# Reading a minibinder interface, one step at a time

A methionine sits on a strand of the target, just past a loop carrying a proline and an aspartate. It belongs to a binding site on a nuclear transport factor 2 family protein from Actinomycetes, faced here by an 85-residue, three-helix minibinder.

Target sequence: MTNHESVSLDAAESRFQDALRRNDLEELDGLLHENVRFVGPDGMTIDKATDLAAHRSGSLVFAEVFELQREVQVFDSVGVTRATLRLVGEAGGERLDADLAYTRTWQKLHDTWTIVAAHGSVVPRREQRHPS

Starting binder: SEEEERIRKQARKVLKRAREKKRKFREKKRRGEPVDREELLGALFFLVLTADGLEELAGEGNPEAREILEEAKETISEATREVRQ

The two are predicted to dock like this:
């Protein structure tokens, strides 16, 4: 059994992923720190307002989301979750498949985990056919 | 509002960089040089996110948001085709 802190952060990560799938603005708002920064290519960042605006439109749709792996680390009131997700969806009317590796940094305050930073990058597909 | 301006400015920056990465990707392909599909895909996903953030502003008639969104949709379509080839 994982320790209590690991299970708690693990549940928070699952809550966030479920909220993303449902475009649940209230849940997302509650799980994101007001000063969160999402880091992308070349160090570009977007803030919470931009991320929530994207989900408010509801136009981002992934037909399939598969979690390939997850890692959870807890350091007292700081947490880190990493996940690799396999996404199938559409962009600009074209089908798009990608594996995305996410790292999220969390802060625990008053027994509640909130995301204070996140970074995602596209990674080469993890195929396990070669090690046979 | 100030928040809306930040959203538009962030989207414009992401659009500019995505267009640059698409241009360089195509240039490398034309020259027969190795391409980085993951880099362009990463920029594409970030562009999709920020373009989605403009939908409400554009629907409300903000002319800058409409311009950025139109260019973003074009870039998204073109870049998606490039990475699938």
């Amino acid at each position: 059994m994982t320790n209590h802190e690991s299970v708690s952060l693990d549940a928070a990560e699952s809550r966030f992923q479920d909220a993303l799938r449902r475009n649940d603005l209230e849940e997302l708002d509650g799980l994101l720190h007001e000063n969160v920064r999402f880091v992308g290519p070349d160090g570009m960042t977007i803030d919470k307002a931009t991320d929530l605006a994207a989900h408010r439109s509801g136009s981002l749709v992934f037909a399939e989301v598969f979690e390939l792996q997850r890692e959870v680390q807890v350091f007292d009131s700081v947490g880190v979750t990493r996940a690799t997700l396999r996404l199938v969806g559409e962009a600009g009317g074209e089908r798009l498949d990608a594996d995305l590796a996410y790292t999220r940094t969390w802060q625990k305050l008053h027994d509640t985990w909130t995301i204070v930073a996140a970074h995602g990058s596209v990674v080469p597909r993890r195929e396990q056919r070669h090690p046979s | 509002s100030e928040e809306e301006e930040r959203i538009r400015k962030q989207a414009r920056k992401v659009l500019k960089r995505a267009r640059e990465k698409k241009r360089k990707f195509r240039e490398k392909k034309r020259r027969g040089e190795p391409v980085d599909r993951e880099e362009l895909l990463g920029a594409l996903f970030f562009l999709v996110l920020t373009a989605d953030g403009l939908e409400e502003l554009a629907g409300e008639g903000n002319p800058e948001a409409r311009e950025i969104l139109e260019e973003a949709k074009e870039t998204i379509s073109e870049a998606t085709r490039e990475v699938r080839q």

All structures and binding effects here come from computation, not measurement. Each step makes substitutions in the binder and compares the variant with the running best, initially the starting design.

## 1. K9R, E38L, F46N, N62D

On binder helix 2, F46 lies across the target from V39 to I46, and E38 rests against target V122 to P124. Binder K9 and N62 make no lasting contact. Is this variant predicted to be a poorer binder than the running best?

Yes, far poorer, with no reliable pose. Small, polar asparagine probably cannot replace the ring's broad nonpolar contact, though the other substitutions may contribute.

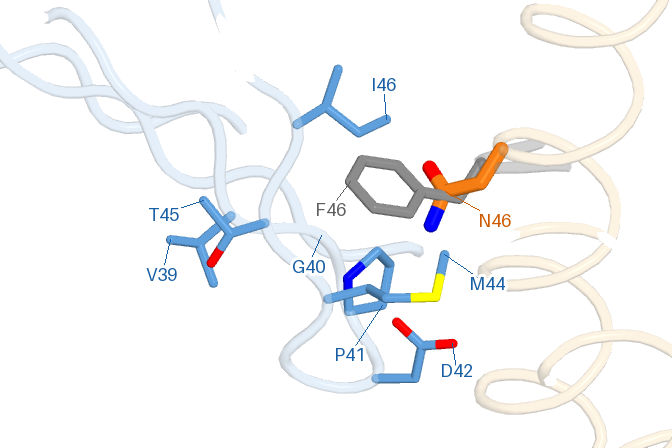
F46N near target P41, M44 and I46, with the old side chain gray, the new one orange and target residues blue. In every panel, a dashed line is a polar contact in that particular model; the text counts only contacts that most of the models share.

## 2. I7M, E38Q, L49F, T80V

Binder I7 touches target A49 and T50, E38 meets target V122 to P124, and L49 meets target I46. Binder T80, on helix 3, hydrogen-bonds to the backbone of target A91. Does the variant bind better or worse in the model?

Much worse, and its placement is uncertain. Valine lacks threonine's hydrogen-bonding hydroxyl, but no single cause can be identified.

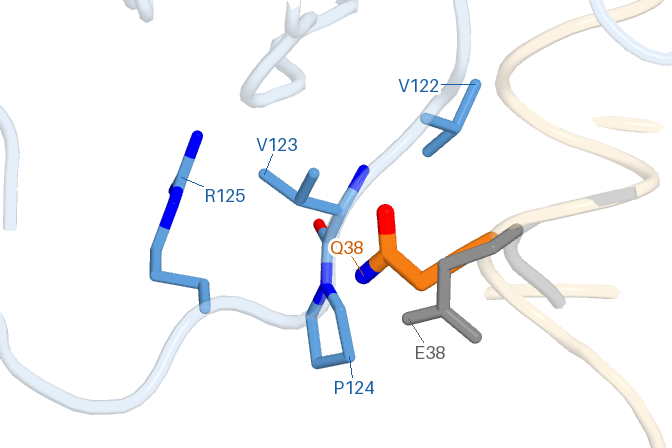
E38Q beside target V122 to R125.

## 3. E3F, F46W, G53L, I76R

Binder E3 touches target A49, F46 covers the patch around target M44, G53 grazes target T50, A53 and A54, and I76 meets target A91. Would these substitutions likely compromise the binder's hold?

Yes, severely, according to the prediction, which finds no dependable arrangement. Every replacement is larger, so crowding is plausible.

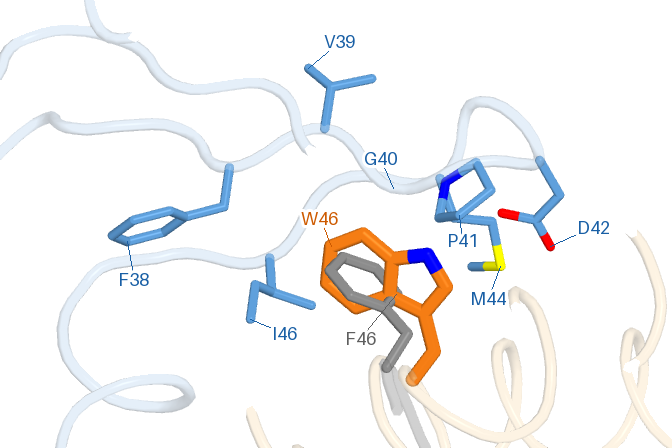
F46W near target F38, P41, M44 and I46.

## 4. Q10V, K21M, E38D, F46P

On binder helix 1, Q10 hydrogen-bonds to target D47 and T50, and K21 forms a salt bridge with target D42. Binder E38 lies by target V122, and F46 by target M44. Is this a predicted gain in affinity?

No, a large loss. The pose shifts, binder V10 and M21 lose steady contact, D38 keeps target V122 and P124, and P46 retains only target P41. Proline removes the ring and probably distorts helix 2, compounding the lost polar bonds.

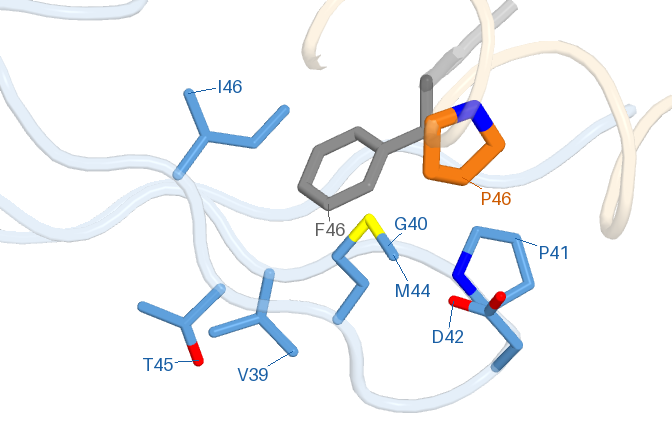
F46P near target P41, M44 and I46.

## 5. Q10K, E38V, L41V, F45W

Binder Q10 bonds to target D47 and T50, while E38 and L41 both touch target V122. Binder L41 also meets target L96, and F45 meets target F62 and L100. What verdict does the model give for binding?

Strongly unfavourable, with no trustworthy pose. Shrinking one nonpolar side chain while enlarging its neighbour a turn away may spoil the fit, although the polar losses could matter too.

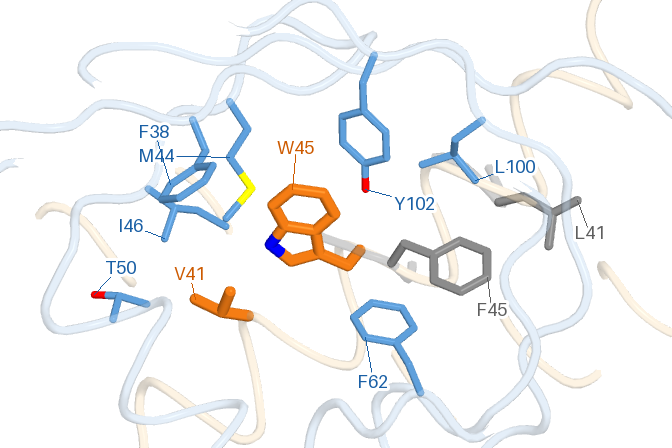
F45W and L41V with target F38, F62, L100 and Y102.

## 6. R6N, Q10T

Binder R6 forms a salt bridge with target D47, and Q10 bonds to target D47 and T50 while touching I46. Where does the variant stand against the running best in predicted binding?

About level, and it is not adopted. Binder N6 hydrogen-bonds to target D47, while T10 keeps only target I46. The original polar network appears partly dispensable.

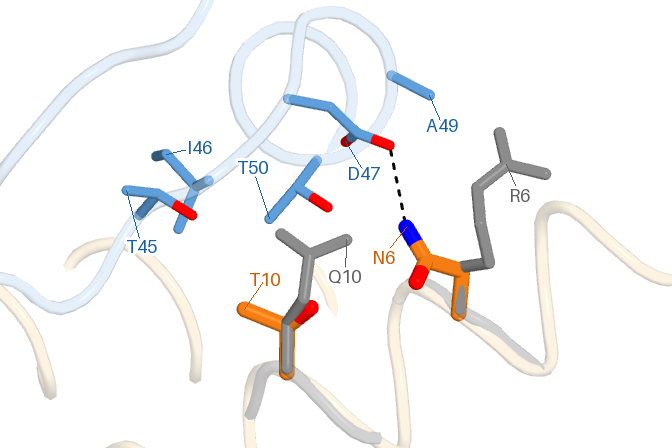
Q10T and R6N near target I46, D47 and T50.

## 7. L41F, G42N

Binder L41 sits against target L96 and V122, and G42 just brushes target P41 and V122. Is this variant expected to be a poorer binder?

Yes, by a wide margin, and no convincing complex emerges. Glycine lets a helix approach closely, so added bulk there or next door may hold the surfaces apart.

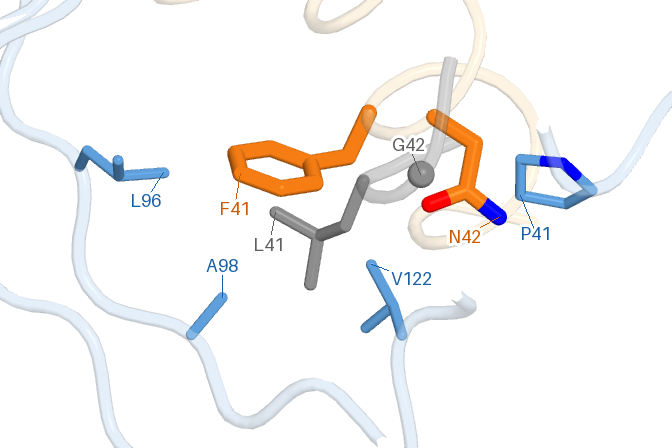
L41F and G42N near target P41, L96 and V122.

## 8. V14E, R17Q, L49G, R81L

Binder V14 and R17 touch target M44, and R17 also bonds to the backbone of target D42. Binder L49 meets target I46, and R81 pairs with target E94. Is modelled binding better or worse?

Far worse, without a settled pose. Placing a charge against methionine and stripping away a leucine both look costly, but neither is tested alone.

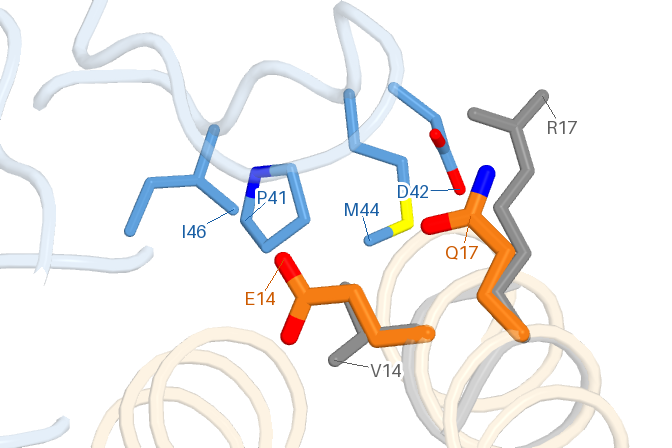
R17Q and V14E near target D42 and M44, with the variant laid onto the earlier design's pose.

## 9. K21Q, E55A

Binder K21 makes a salt bridge with target D42, and E55 leans on target S57. Would these substitutions be expected to loosen the hold?

Yes, the predicted hold weakens. Binder Q21 has no stable partner, A55 only skims target S59, and the start of helix 1 loses target A49. The missing charge pair is a likely contributor.

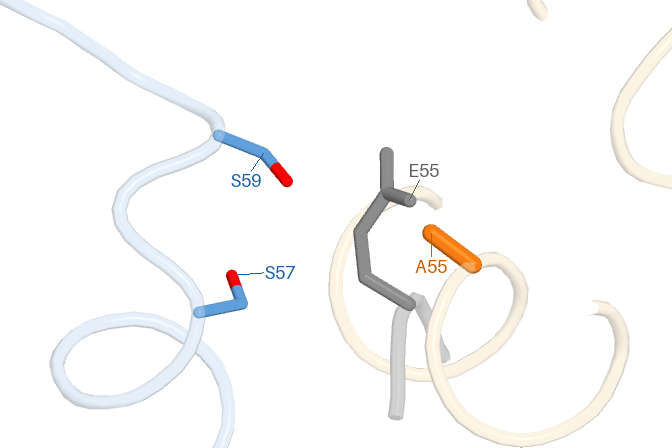
E55A beside target S57 and S59.

## 10. R81E

Binder R81, on helix 3, lies against target E94 and forms a salt bridge with it. Is R81E a gain-of-affinity substitution in the model?

No, predicted affinity falls. Binder E81 makes no lasting contact, and R84 loses its bond to the backbone of target R95. The charge reversal probably turns attraction to this loop into repulsion.

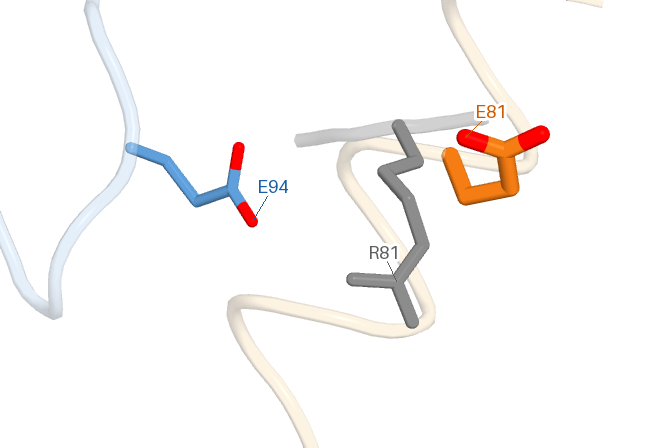
R81E beside target E94.

## 11. G42F, R81L

Binder G42 passes close to target P41 and V122, while R81 pairs with target E94. What is the computed verdict on binding?

Very unfavourable, with the binder's position unresolved. Leucine forfeits the salt bridge, and, as in step 7, a side chain at binder position 42 may have no room.

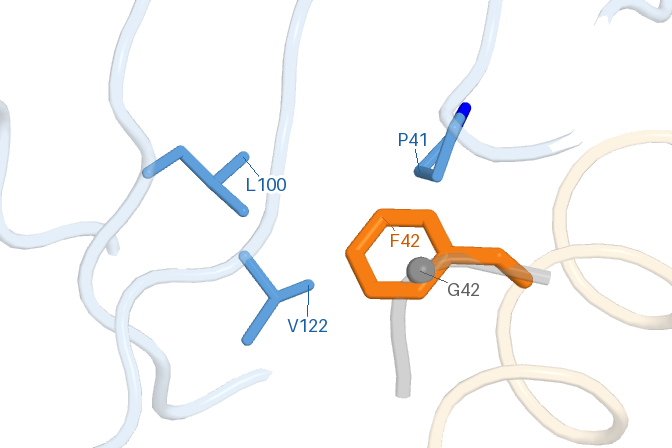
G42F near target P41, L100 and V122.

## 12. E38Y, E55L

Binder E38 rests on target V122 to P124, and E55 on target S57, at opposite ends of helix 2. Where does predicted binding stand relative to the running best?

Far behind, with no credible pose. Both substitutions trade an acid for a greasier side chain, but the contacts do not explain so large a drop.

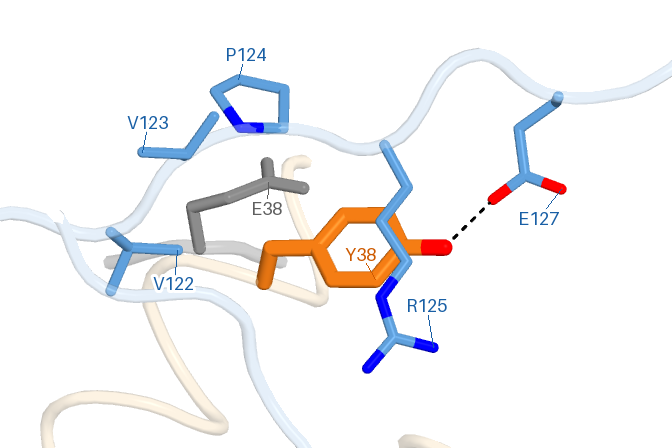
E38Y beside target V122 to R125.

## 13. V48R, L49Y

Midway along helix 2, binder V48 touches target L60 and L49 touches target I46. Is this variant predicted to be a poorer binder?

No, it is a better one and becomes the running best. Binder R48 hydrogen-bonds to the backbone of target E90. Binder Y49 contacts target I46, D51, A54, H55 and L60, hydrogen-bonding to D51 and H55. The ring probably fills space that leucine left open, though arginine may share the credit.

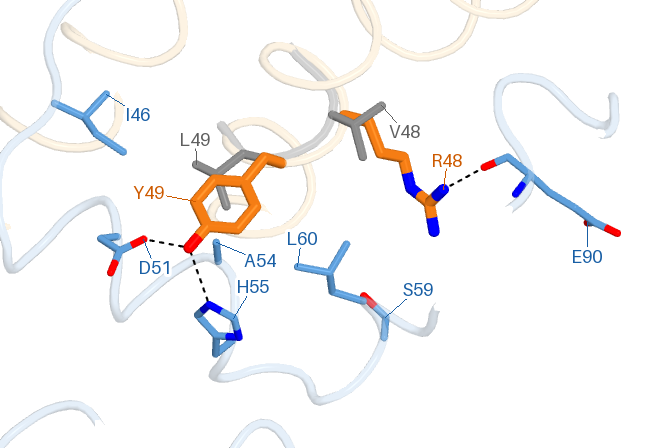
L49Y and V48R near target I46, D51, H55, L60 and E90.

## 14. Y49F

Binder Y49 nestles between target I46 and the target helix, bonding to its D51 and H55. Does Y49F leave modelled binding better or worse?

Neither; it looks about equal, and tyrosine stays. Phenylalanine makes neither hydrogen bond but still touches target I46, D51, A54 and H55. The ring seems to matter more than the hydroxyl, so the failure in step 2 may owe more to the substitutions accompanying L49F.

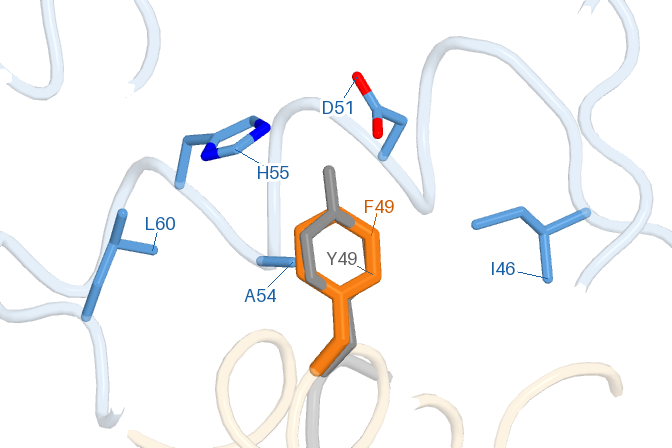
Y49F among target I46, D51, A54 and H55.

## 15. E38Q, F46W, E56D, I76L

Binder E38 touches target V122 and P124, F46 spans target G40 to I46, E56 pairs with target R56, and I76 meets target A91. Would this set likely compromise the hold?

Yes, the predicted hold is much weaker. Binder W46 reaches target F38 and bonds to target D42 and the M44 backbone, but Q38 and D56 scarcely reach the target and L76 loses contact. These losses, including the salt bridge, may outweigh the new bonds, or tryptophan may itself fit poorly.

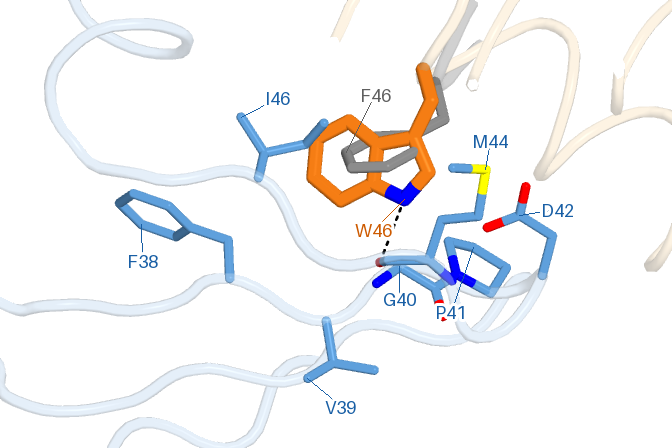
W46 from the F46W substitution near target F38, D42, M44 and I46.

## 16. A43S

Binder A43, on helix 2, makes only glancing contact with target D42. Is A43S a predicted gain in affinity?

Yes, affinity improves in the model, and serine is carried forward. It still only grazes target D42, while binder F45 gains target L87. A small hydroxyl may suit the nearby acid, but these contacts do not clearly explain the gain.

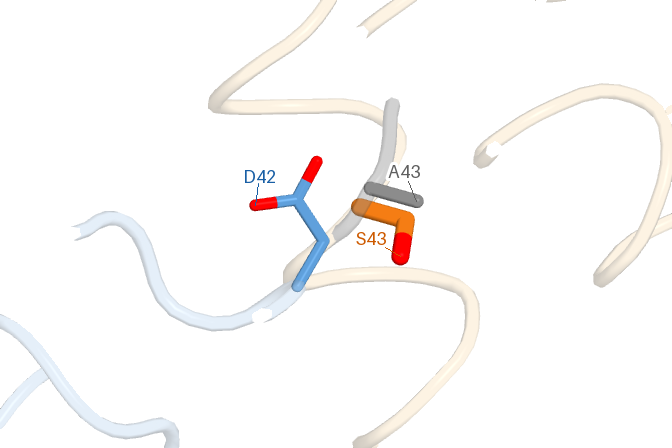
A43S beside target D42.

## 17. R17M, E39R, F45L, Y49F

Binder R17 touches target D42 and M44 and bonds to the D42 backbone, while E39 has no steady partner. Binder F45 meets target L87 and L96 to A98, and Y49 bonds to target D51 and H55. What verdict does the prediction give?

Favourable; computed binding rises, and all four substitutions join the running best. The pose shifts. Binder M17 keeps target D42 and M44, R39 brushes target P41 and V122, L45 meets target A91, and F49 stays seated. Binder R48 now bonds to the backbone of target G92.

Methionine may suit its nonpolar neighbour, and reversing the charge at binder position 39 may suit the acidic loop nearby. Y49F was neutral alone, which points toward the others without singling one out.

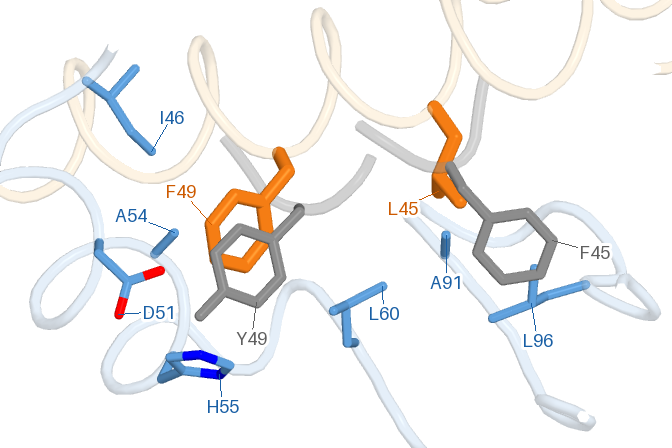
Y49F and F45L near target I46, H55, L60, A91 and L96.

## 18. L45I

Binder L45 rests against target A91. Where does L45I stand in predicted binding relative to the running best?

Level with it, so leucine remains. Isoleucine keeps the same partner, although binder E56 loses its salt bridge to target R56. This spot apparently accepts either branching pattern.

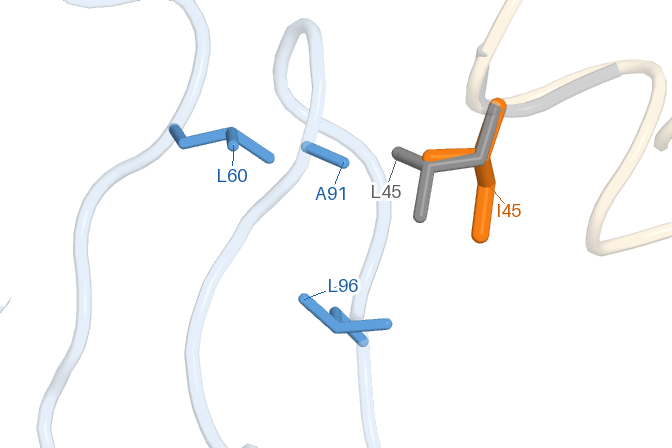
L45I near target L60, A91 and L96.

## 19. V14G, K21R, L47A, D52E

Binder V14 lies against target M44, which L47 lightly touches. Binder K21 pairs with target D42, and D52 hydrogen-bonds to target S59. Is this variant expected to be a poorer binder?

Yes, much poorer. Binder R21 and E52 preserve their polar bonds, but G14 hardly reaches target M44 and A47 loses it. Reduced cover over the methionine is a likely cause, and glycine may also destabilize helix 1.

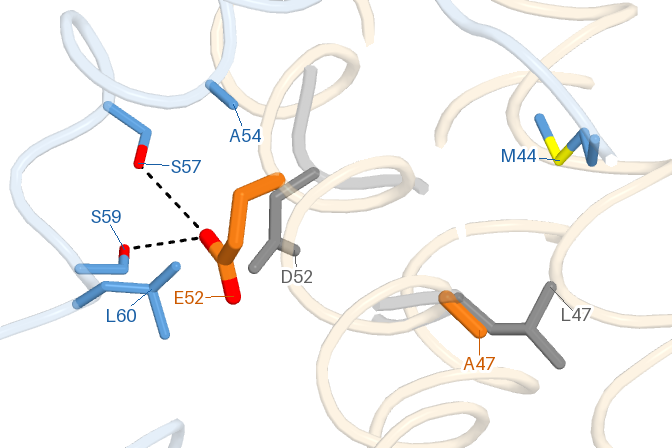
D52E and L47A near target M44, S59 and L60.

## What the target wants

The best design is that of step 17, predicted to bind far better than the start, with a confidently modelled interface. It carries R17M, E39R, A43S, F45L, V48R and L49F.

Final binder: SEEEERIRKQARKVLKMAREKKRKFREKKRRGEPVDRERLLGSLLFLRFTADGLEELAGEGNPEAREILEEAKETISEATREVRQ

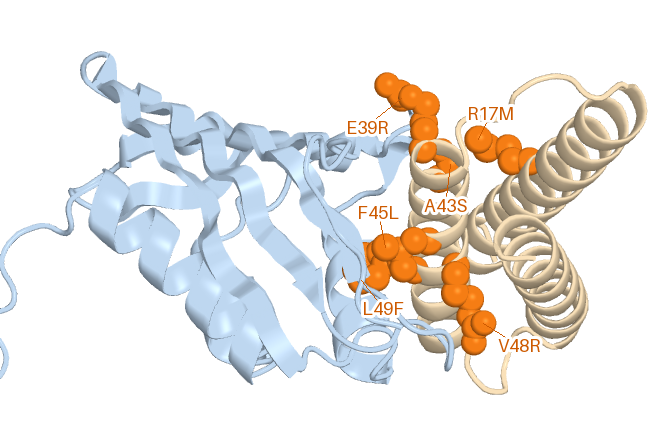
The final complex, with the target pale blue, the binder pale orange and side chains that differ from the start as orange spheres.

The predictions favor nonpolar cover over target M44 and I46, supplied chiefly by binder V14, M17 and F46, with help from T50. They favor an aromatic ring at binder position 49, between target I46 and H55, with the hydroxyl optional. Leucine or isoleucine serves at binder position 45, against target A91.

Around this core, the predictions favor partners for the target's acids: binder K21 and S43 for D42, which they both bond to in the final model, binder R6 for D47, and binder R84 for E94. Binder R48 reaches the target's G92 backbone, D52 bonds to target S59, and E56 pairs with target R56.

The clearest thing to avoid is an acid at binder position 81, near target E94. The predictions also disfavor adding a side chain at binder G42, replacing binder E38 or F46, and thinning the cover over target M44, although these warnings all come from substitutions made in groups.